Building an antibody Fv against a DUF6378 domain-containing protein

The target is a DUF6378 domain-containing protein from Pseudomonadaceae, and the binder is an antibody Fv with a heavy chain (HC) and a light chain (LC), each numbered sequentially from its first residue.

Target: MRAPDFLKAGLGHMQDRAVTYDKPQGERSMGMTVALANVLLAEKLREPLSEEDGWNFMELLKLVRSKQGEFKADNYEDRAAYAGLAGEAAFDERGPKAADQDCIFIEAAPPAGGRS

Starting design: VH: QVQLTESGPGLVAPSQSLSITCTVSGFRSLSGYYHWVRQPPGKGLEWLVVIIQADLAFYNSALKSRLSISKDNSKSQVFLKMNSLQTDDTAMYYCAREGRNYYWGQGTTLTVSS VL: DIELTQSPATLSVTPGDSVSLSCRASQSVDDKVHWYQQKSHESPRLLIKYASELESGIPSRFSGSGSGTDFTLSINSVETEDFGMYFCQQSYTLRRTFGGGTKLEIK

Computed backbone of the complex, before any changes:
Amino acid sequence: MRAPDFLKAGLGHMQDRAVTYDKPQGERSMGMTVALANVLLAEKLREPLSEEDGWNFMELLKLVRSKQGEFKADNYEDRAAYAGLAGEAAFDERGPKAADQDCIFIEAAPPAGGRS
Amino acid sequence: QVQLTESGPGLVAPSQSLSITCTVSGFRSLSGYYHWVRQPPGKGLEWLVVIIQADLAFYNSALKSRLSISKDNSKSQVFLKMNSLQTDDTAMYYCAREGRNYYWGQGTTLTVSS
Amino acid sequence: DIELTQSPATLSVTPGDSVSLSCRASQSVDDKVHWYQQKSHESPRLLIKYASELESGIPSRFSGSGSGTDFTLSINSVETEDFGMYFCQQSYTLRRTFGGGTKLEIK
């Protein structure tokens, strides 16, 4: 397998799981997973977990498994899918709005001080 | 650019029900935690409810029997319903979003009067 | 539910004074206390999160301290714009609670 093959397989796994586990309106099952984790761990967590955190945790699980036993391609294919899902969650939370797409993004210096 | 705007009936009679809407602009989706907080005239802030991921909700213990919260992601709206209104429910009602940043609406006034 | 007790209820000061506002929790809430300012006819404004972390855009004359049950908001050299209500709020439980507030007023 070459590098693109792992990405293509990861896409296929993500799509198969979406058909099986996601709500009809596209809500990922990770939403309920992190909601329950936030309830269970409320007193231990400083800040609530995001869906991005949930997908990153799944990446770590596959990373650990990739170092155990024989080579299994799904350990890498699933990490690729989880990275994409983490990116989607992050984009939904803090990505630019559609109206902002028309603005030229120029890297700017940070503000000098506070705001008011 | 993020804005939360509350809207409601303004004046209602006792024993009726309230429905207040928080319209959220500036986000692609209703991510984060959404709270309702009220403030009676001249008094402090009273936390009412939060809705978290997967529409799980947690209510002020004293008011739970009269409150419900829901949201509609497609409309970018969060809803508060409150039953059996009394005159001491007269207050400013705020929605707030808890996430990477904190946002508050301007509030909407509810007066419960005969 | 976790009760937050703020003291004093009212604090009368002259601009330039330094002040401290107290918030006490009925049980340990670790560092999960947040401070809000509310001026007349305005929505609450977050000043300090997690006991001591200054929110972006808030003047450095504001600071917070404490953990467990006892928390303090300090204002070094009060300015005329600082007069108003101050509330503490805990996020240790999903059911949040606010303190009763401290009114900072001109003497």

Every structure and outcome below was computed, not measured, so experiments might tell a different story.

The first round paired HC R28Y, in CDR-H1, with LC L94F, in CDR-L3. Under these edits, binding to the target was predicted to be about the same, so the incumbent stayed. Arg28 had lain against the target's Phe91, its side chain hydrogen-bonded to the backbone of Pro96. Tyr28 lost that bond but still covered Phe91 and reached Lys97. On the light chain, Phe94 kept Leu94's contact with Val39 and added Asn38. One aromatic or greasy group stood in for another at position 94, which may be why little changed.

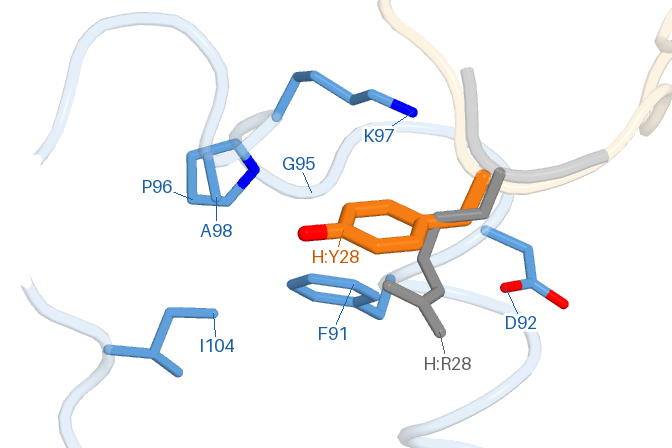
Close-up of HC R28Y beside the target's Phe91 and Lys97, with the old side chain in gray, the new one in orange and the target's residues in blue. In every panel, a dashed line is a polar contact in that particular model; the text counts only contacts that most of the models share.

The second round returned to CDR-H1 with HC R28V and HC S29G. The predicted effect on the binder's hold was a looser one, and neither edit was kept. Val28 still touched Phe91 but could not replace arginine's hydrogen bond to Pro96. Ser29 had hydrogen-bonded to the backbone of the target's Asp92; Gly29, with no side chain, had no steady contact. The loss of polar groups probably contributed, though the round can't say which edit mattered more.

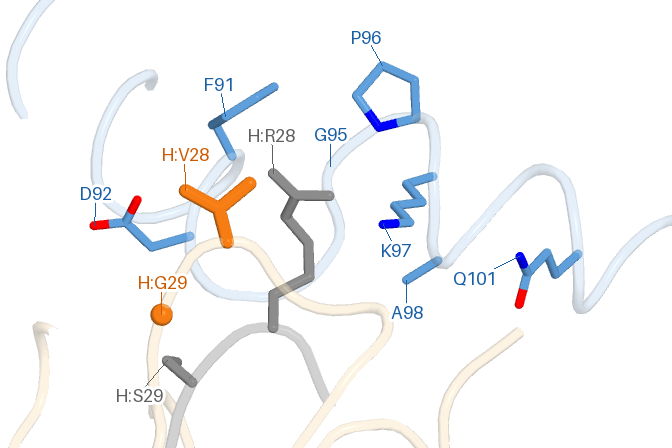
Close-up of HC R28V and HC S29G beside the target's Phe91 and Asp92.

Round three combined HC Q53Y and HC L56Q, both in CDR-H2, with LC D30R in CDR-L1. The verdict on this variant was strongly detrimental by prediction, and the incumbent stood. Gln53 had been busy: it lay against Gly31, Val34 and Ala35 on a target helix and hydrogen-bonded to Asn38 and the backbone of Leu49. Leu56 touched Ala35, while LC Asp30 only grazed Glu43. The model could not place the variant reliably, so its new contacts are unknown. Tyrosine is bulkier than glutamine and lacks its amide, a plausible problem at so crowded a spot.

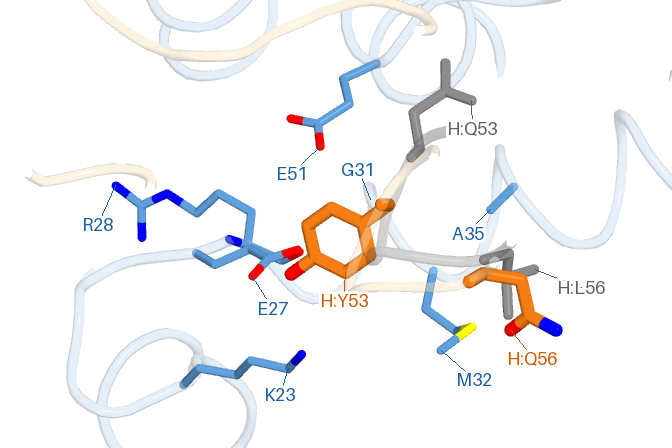
HC Q53Y and HC L56Q near the target's Gly31, Met32 and Ala35, with the variant laid onto the earlier design's pose.

Round four tried HC F27Y and HC Y33R in CDR-H1 and HC L56I in CDR-H2. The model expected far weaker binding than the incumbent's, and all three edits were dropped. Phe27 had made only slight contact with Glu93. Tyr33 had hydrogen-bonded to Asn38 and rested on Pro48, and Leu56 had covered Ala35. No dependable placement emerged for the variant. Swapping an aromatic ring for a charged chain at position 33 is a likely source of trouble, but the three edits were never separated.

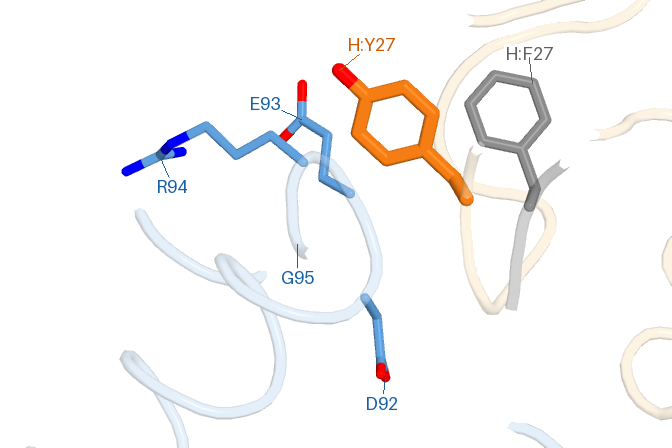
Close-up of HC F27Y near the target's Glu93 and Arg94.

Round five held HC S31L, in CDR-H1, and HC R100Y, in CDR-H3. Binding to the target was predicted to be worse, so the incumbent was unchanged. Ser31 had touched Glu93, and Arg100 had lain against the target's Arg94 despite their matching charges. Removing that like-charged pair brought no predicted benefit overall. Leucine offers nothing polar to an acidic neighbor such as Glu93, which may have hurt, but the variant's pose was too uncertain to check.

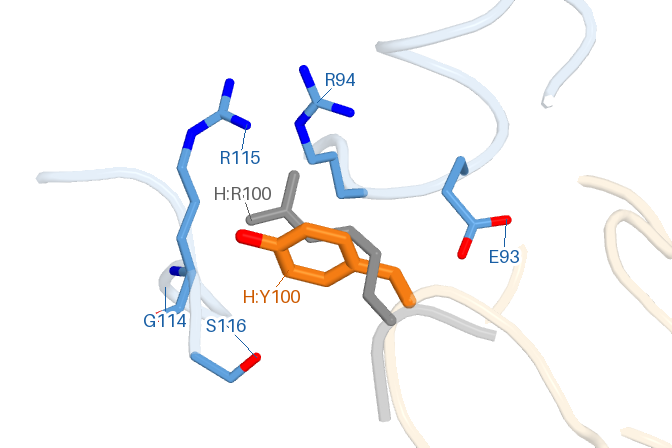
Close-up of HC R100Y near the target's Glu93 and Arg94.

Round six joined HC Q53H with two light-chain edits, LC D31W in CDR-L1 and LC Y92N in CDR-L3. The predicted effect on the binder's hold was a much looser one, and nothing was carried forward. Gln53 still had the same broad set of helix and loop contacts to lose. LC Asp31 had formed a salt bridge with the target's Arg46, and LC Tyr92 had rested against Glu43. Tryptophan has no negative charge to offer Arg46, a probable part of the cost. The new arrangement itself could not be modelled with confidence.

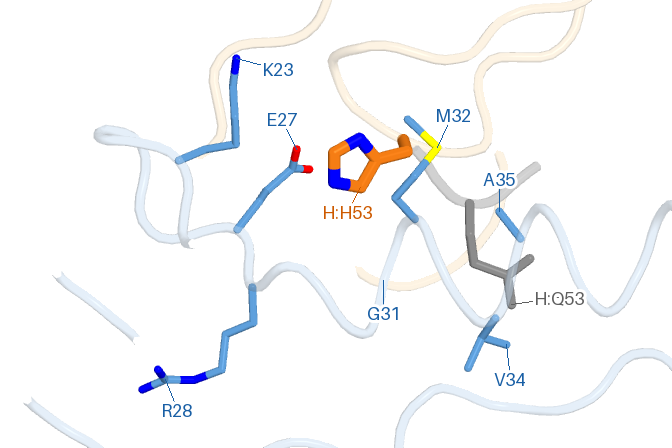
Close-up of HC Q53H near the target's Gly31, Val34 and Ala35.

Round seven brought HC S29L in CDR-H1, HC R97Y in CDR-H3 and LC L94R in CDR-L3. The verdict was again strongly detrimental, as predicted, and the incumbent stayed put. Ser29 had bonded to the backbone of Asp92, Arg97 had little more than brushed Glu93, and LC Leu94 had covered Val39. Putting a charged arginine against greasy Val39 is an unpromising trade, though the model gave no trustworthy pose and the blame can't be divided.

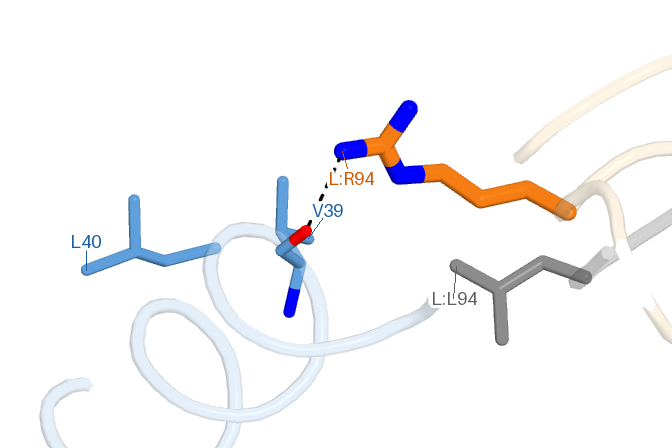
Close-up of LC L94R near the target's Val39 and Leu40.

Round eight changed HC A54M, in CDR-H2, and HC G99H, in CDR-H3. The model expected stronger binding than the incumbent's, and both edits were carried forward. Ala54 had touched only Met32; Met54 spread over Gly31, Met32 and Ala35. Gly99 had made no steady contact, whereas His99 lay against Glu93 and hydrogen-bonded to it. Other contacts disappeared, including Tyr33's bond to Asn38. The added greasy surface and the new polar partner for Glu93 may have outweighed those losses.

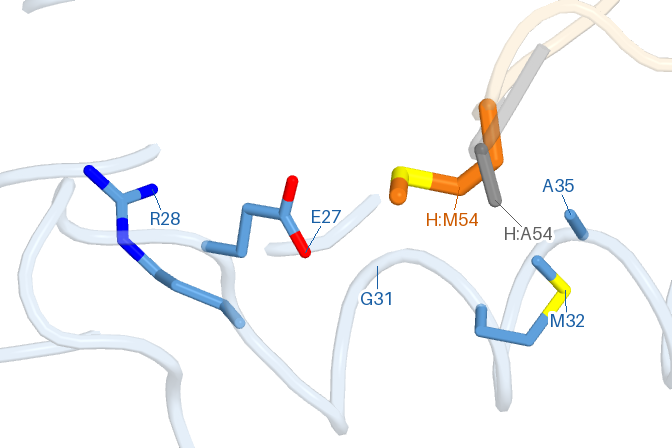
Close-up of HC A54M near the target's Gly31, Met32 and Ala35.

Round nine tested HC Q53N, in CDR-H2, with LC D31E, in CDR-L1. Binding to the target was predicted to be far worse, and the round-eight design remained the incumbent. Gln53 was by now touching Ala35 and hydrogen-bonding to Asn38 and the backbone of Leu49. Asparagine carries the same amide on a shorter side chain, so it may not have reached all of these partners. Glutamate keeps the charge that aspartate offered Arg46. With no reliable pose, the reason stays open.

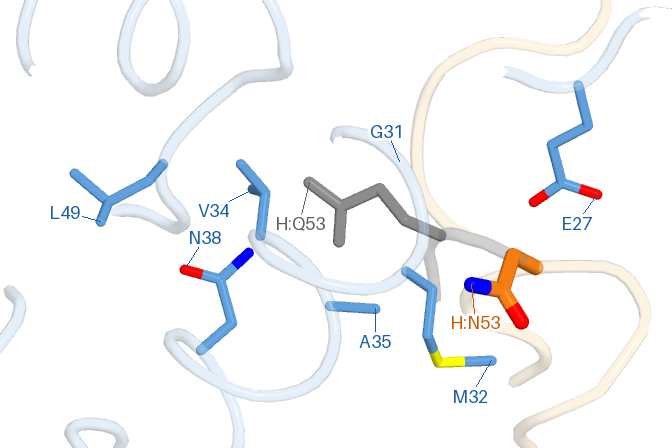
Close-up of HC Q53N near the target's Ala35, Asn38 and Leu49.

Round ten combined HC F27Y in CDR-H1, HC Y102T in CDR-H3 and LC Y92H in CDR-L3. The predicted effect was a tighter hold, and all three edits joined the incumbent. Tyr27 came only marginally near Glu93 and Lys97. Position 102 had no steady target contact before or after. LC His92 kept its place against Glu43 but lost the hydrogen bond that Tyr92 had made there. These contacts don't explain the gain, and no single edit can claim it.

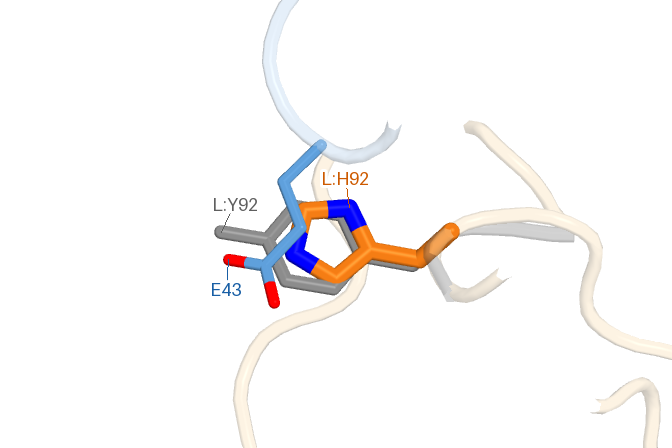
Close-up of LC Y92H beside the target's Glu43.

Round eleven made HC Y33W, in CDR-H1, and HC M54A, in CDR-H2, the latter restoring the starting residue. The verdict was beneficial, again by prediction, and both edits were kept. Trp33 covered Asn38 as well as Pro48, where Tyr33 had touched only Pro48. Ala54 went back to touching Met32 alone, giving up Met54's wider contacts. Tyr27 now lay against Glu93 and Arg94, while His99 lost its hydrogen bond to Glu93. Tryptophan's larger aromatic surface is a reasonable explanation for the gain.

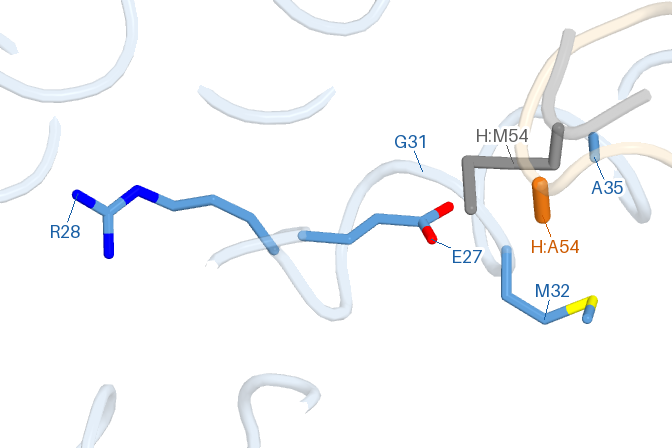
Close-up of HC M54A near the target's Arg28, Gly31, Met32 and Ala35.

Round twelve put together HC G26K in CDR-H1, HC L56E in CDR-H2 and LC Y50D in CDR-L2. The model expected far weaker binding than the incumbent's, and the edits were discarded. Gly26 had sat near the target's Lys97, Leu56 against Ala35, and LC Tyr50 against Arg46 with a hydrogen bond to its backbone. Lysine near Lys97 sets like charges together, and glutamate is a poor match for greasy Ala35. Either could have hurt, but the variant had no dependable pose.

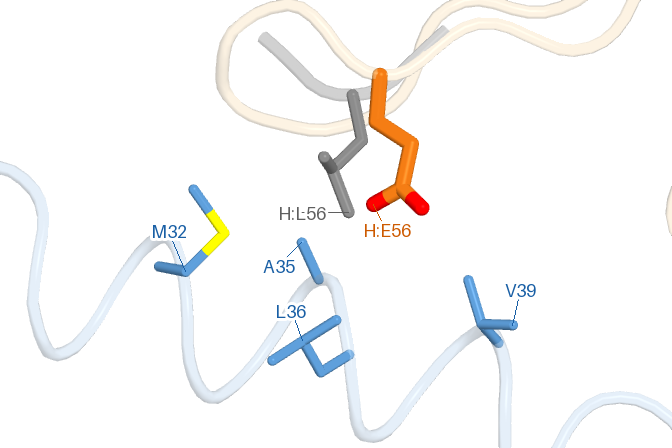
Close-up of HC L56E near the target's Met32, Ala35 and Val39.

Round thirteen changed two CDR-H1 residues, HC Y27F and HC W33Y. Binding to the target was predicted to be worse, and the round-eleven design held its place. Phe27 lost Arg94 and kept only a faint contact with Glu93. Tyr33 regained a hydrogen bond to Asn38 and still rested on Pro48. That bond evidently did not make up for the variant's losses in the model; tryptophan's broader surface may be worth more here.

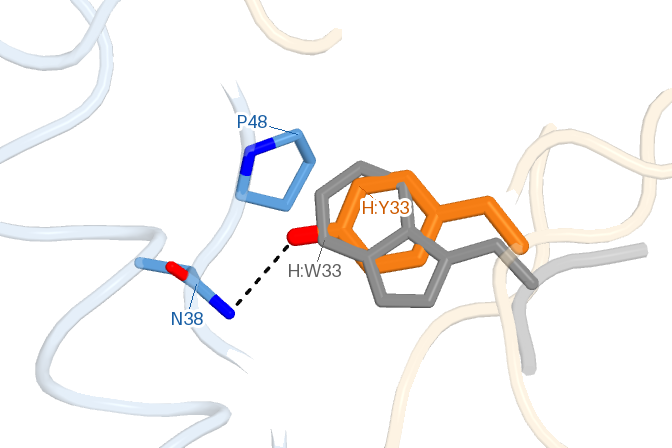
Close-up of HC W33Y beside the target's Asn38 and Pro48.

Round fourteen repeated HC W33Y, now with LC D31E and LC H92Y. The predicted effect was a looser hold, so the incumbent kept all three of its residues. Tyr33 again bonded to Asn38. LC Glu31 preserved the salt bridge with Arg46, and LC Tyr92 still lay against Glu43. Since the light-chain contacts largely survived, the loss of tryptophan's surface is a fair suspect, though not an isolated one.

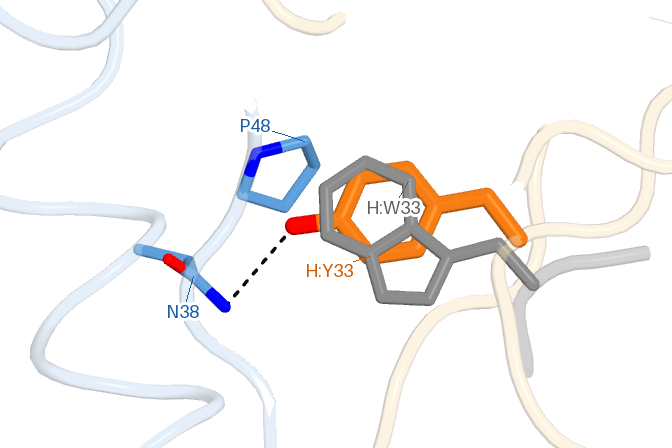
Close-up of HC W33Y, from the variant with two light-chain edits, beside the target's Asn38 and Pro48.

Round fifteen joined HC Y27F and HC W33E, in CDR-H1, with HC R97Y, in CDR-H3. The verdict was strongly detrimental by prediction, and none of the edits was adopted. Glu33 still touched Pro48 but lost Asn38. Tyr97 gave up Arg97's hydrogen bond to the backbone of Glu93, and Phe27 again made only faint contact with Glu93. Replacing a large aromatic with a charged side chain at position 33 probably cost the most surface, but the edits came as a set.

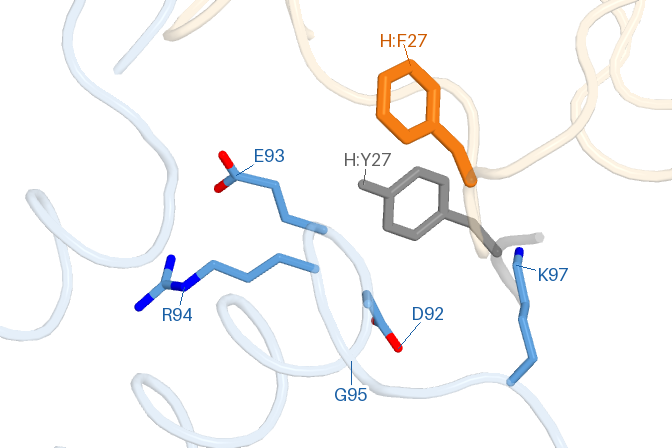
Close-up of HC Y27F near the target's Glu93 and Arg94.

The overall best was therefore the round-eleven design, predicted to bind far better than the start, with moderate confidence in its interface. It carries HC F27Y, Y33W, G99H and Y102T, and LC Y92H.

Final design: VH: QVQLTESGPGLVAPSQSLSITCTVSGYRSLSGWYHWVRQPPGKGLEWLVVIIQADLAFYNSALKSRLSISKDNSKSQVFLKMNSLQTDDTAMYYCAREHRNTYWGQGTTLTVSS VL: DIELTQSPATLSVTPGDSVSLSCRASQSVDDKVHWYQQKSHESPRLLIKYASELESGIPSRFSGSGSGTDFTLSINSVETEDFGMYFCQQSHTLRRTFGGGTKLEIK

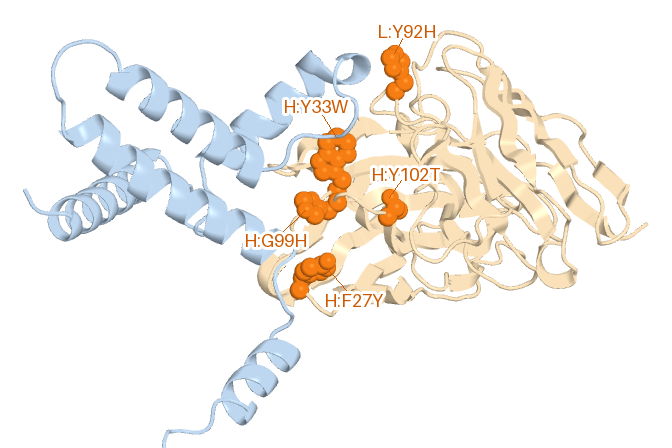
The whole final complex, with the target in pale blue, the binder in pale orange and the side chains that differ from the start shown as orange spheres.

The predictions favor a binder that meets this target's helix with a mix of greasy and polar side chains. At HC 33, facing Asn38 and Pro48, they favor a large aromatic: tryptophan fared better than tyrosine, and variants with arginine or glutamate fared far worse. At HC 53 they favor glutamine, since every variant with tyrosine, histidine or asparagine there fell far behind. HC 56, against Ala35, seems to want leucine, and LC 94, against Val39, something greasy or aromatic, not charged. HC 54 looks more forgiving, as both alanine and methionine appeared in improved designs.

Around Glu93 and Asp92, the predictions favor polar or aromatic groups: tyrosine at HC 27, serine at HC 29 and 31, arginine at HC 97 and histidine at HC 99. Around Arg46, they favor an acid at LC 31 and tyrosine at LC 50. What to avoid is charge against the greasy helix face, extra positive charge near Lys97, and trimming side chains that hold several contacts. Nearly all of these lessons come from edits made together, so they are best treated as leads to test one at a time.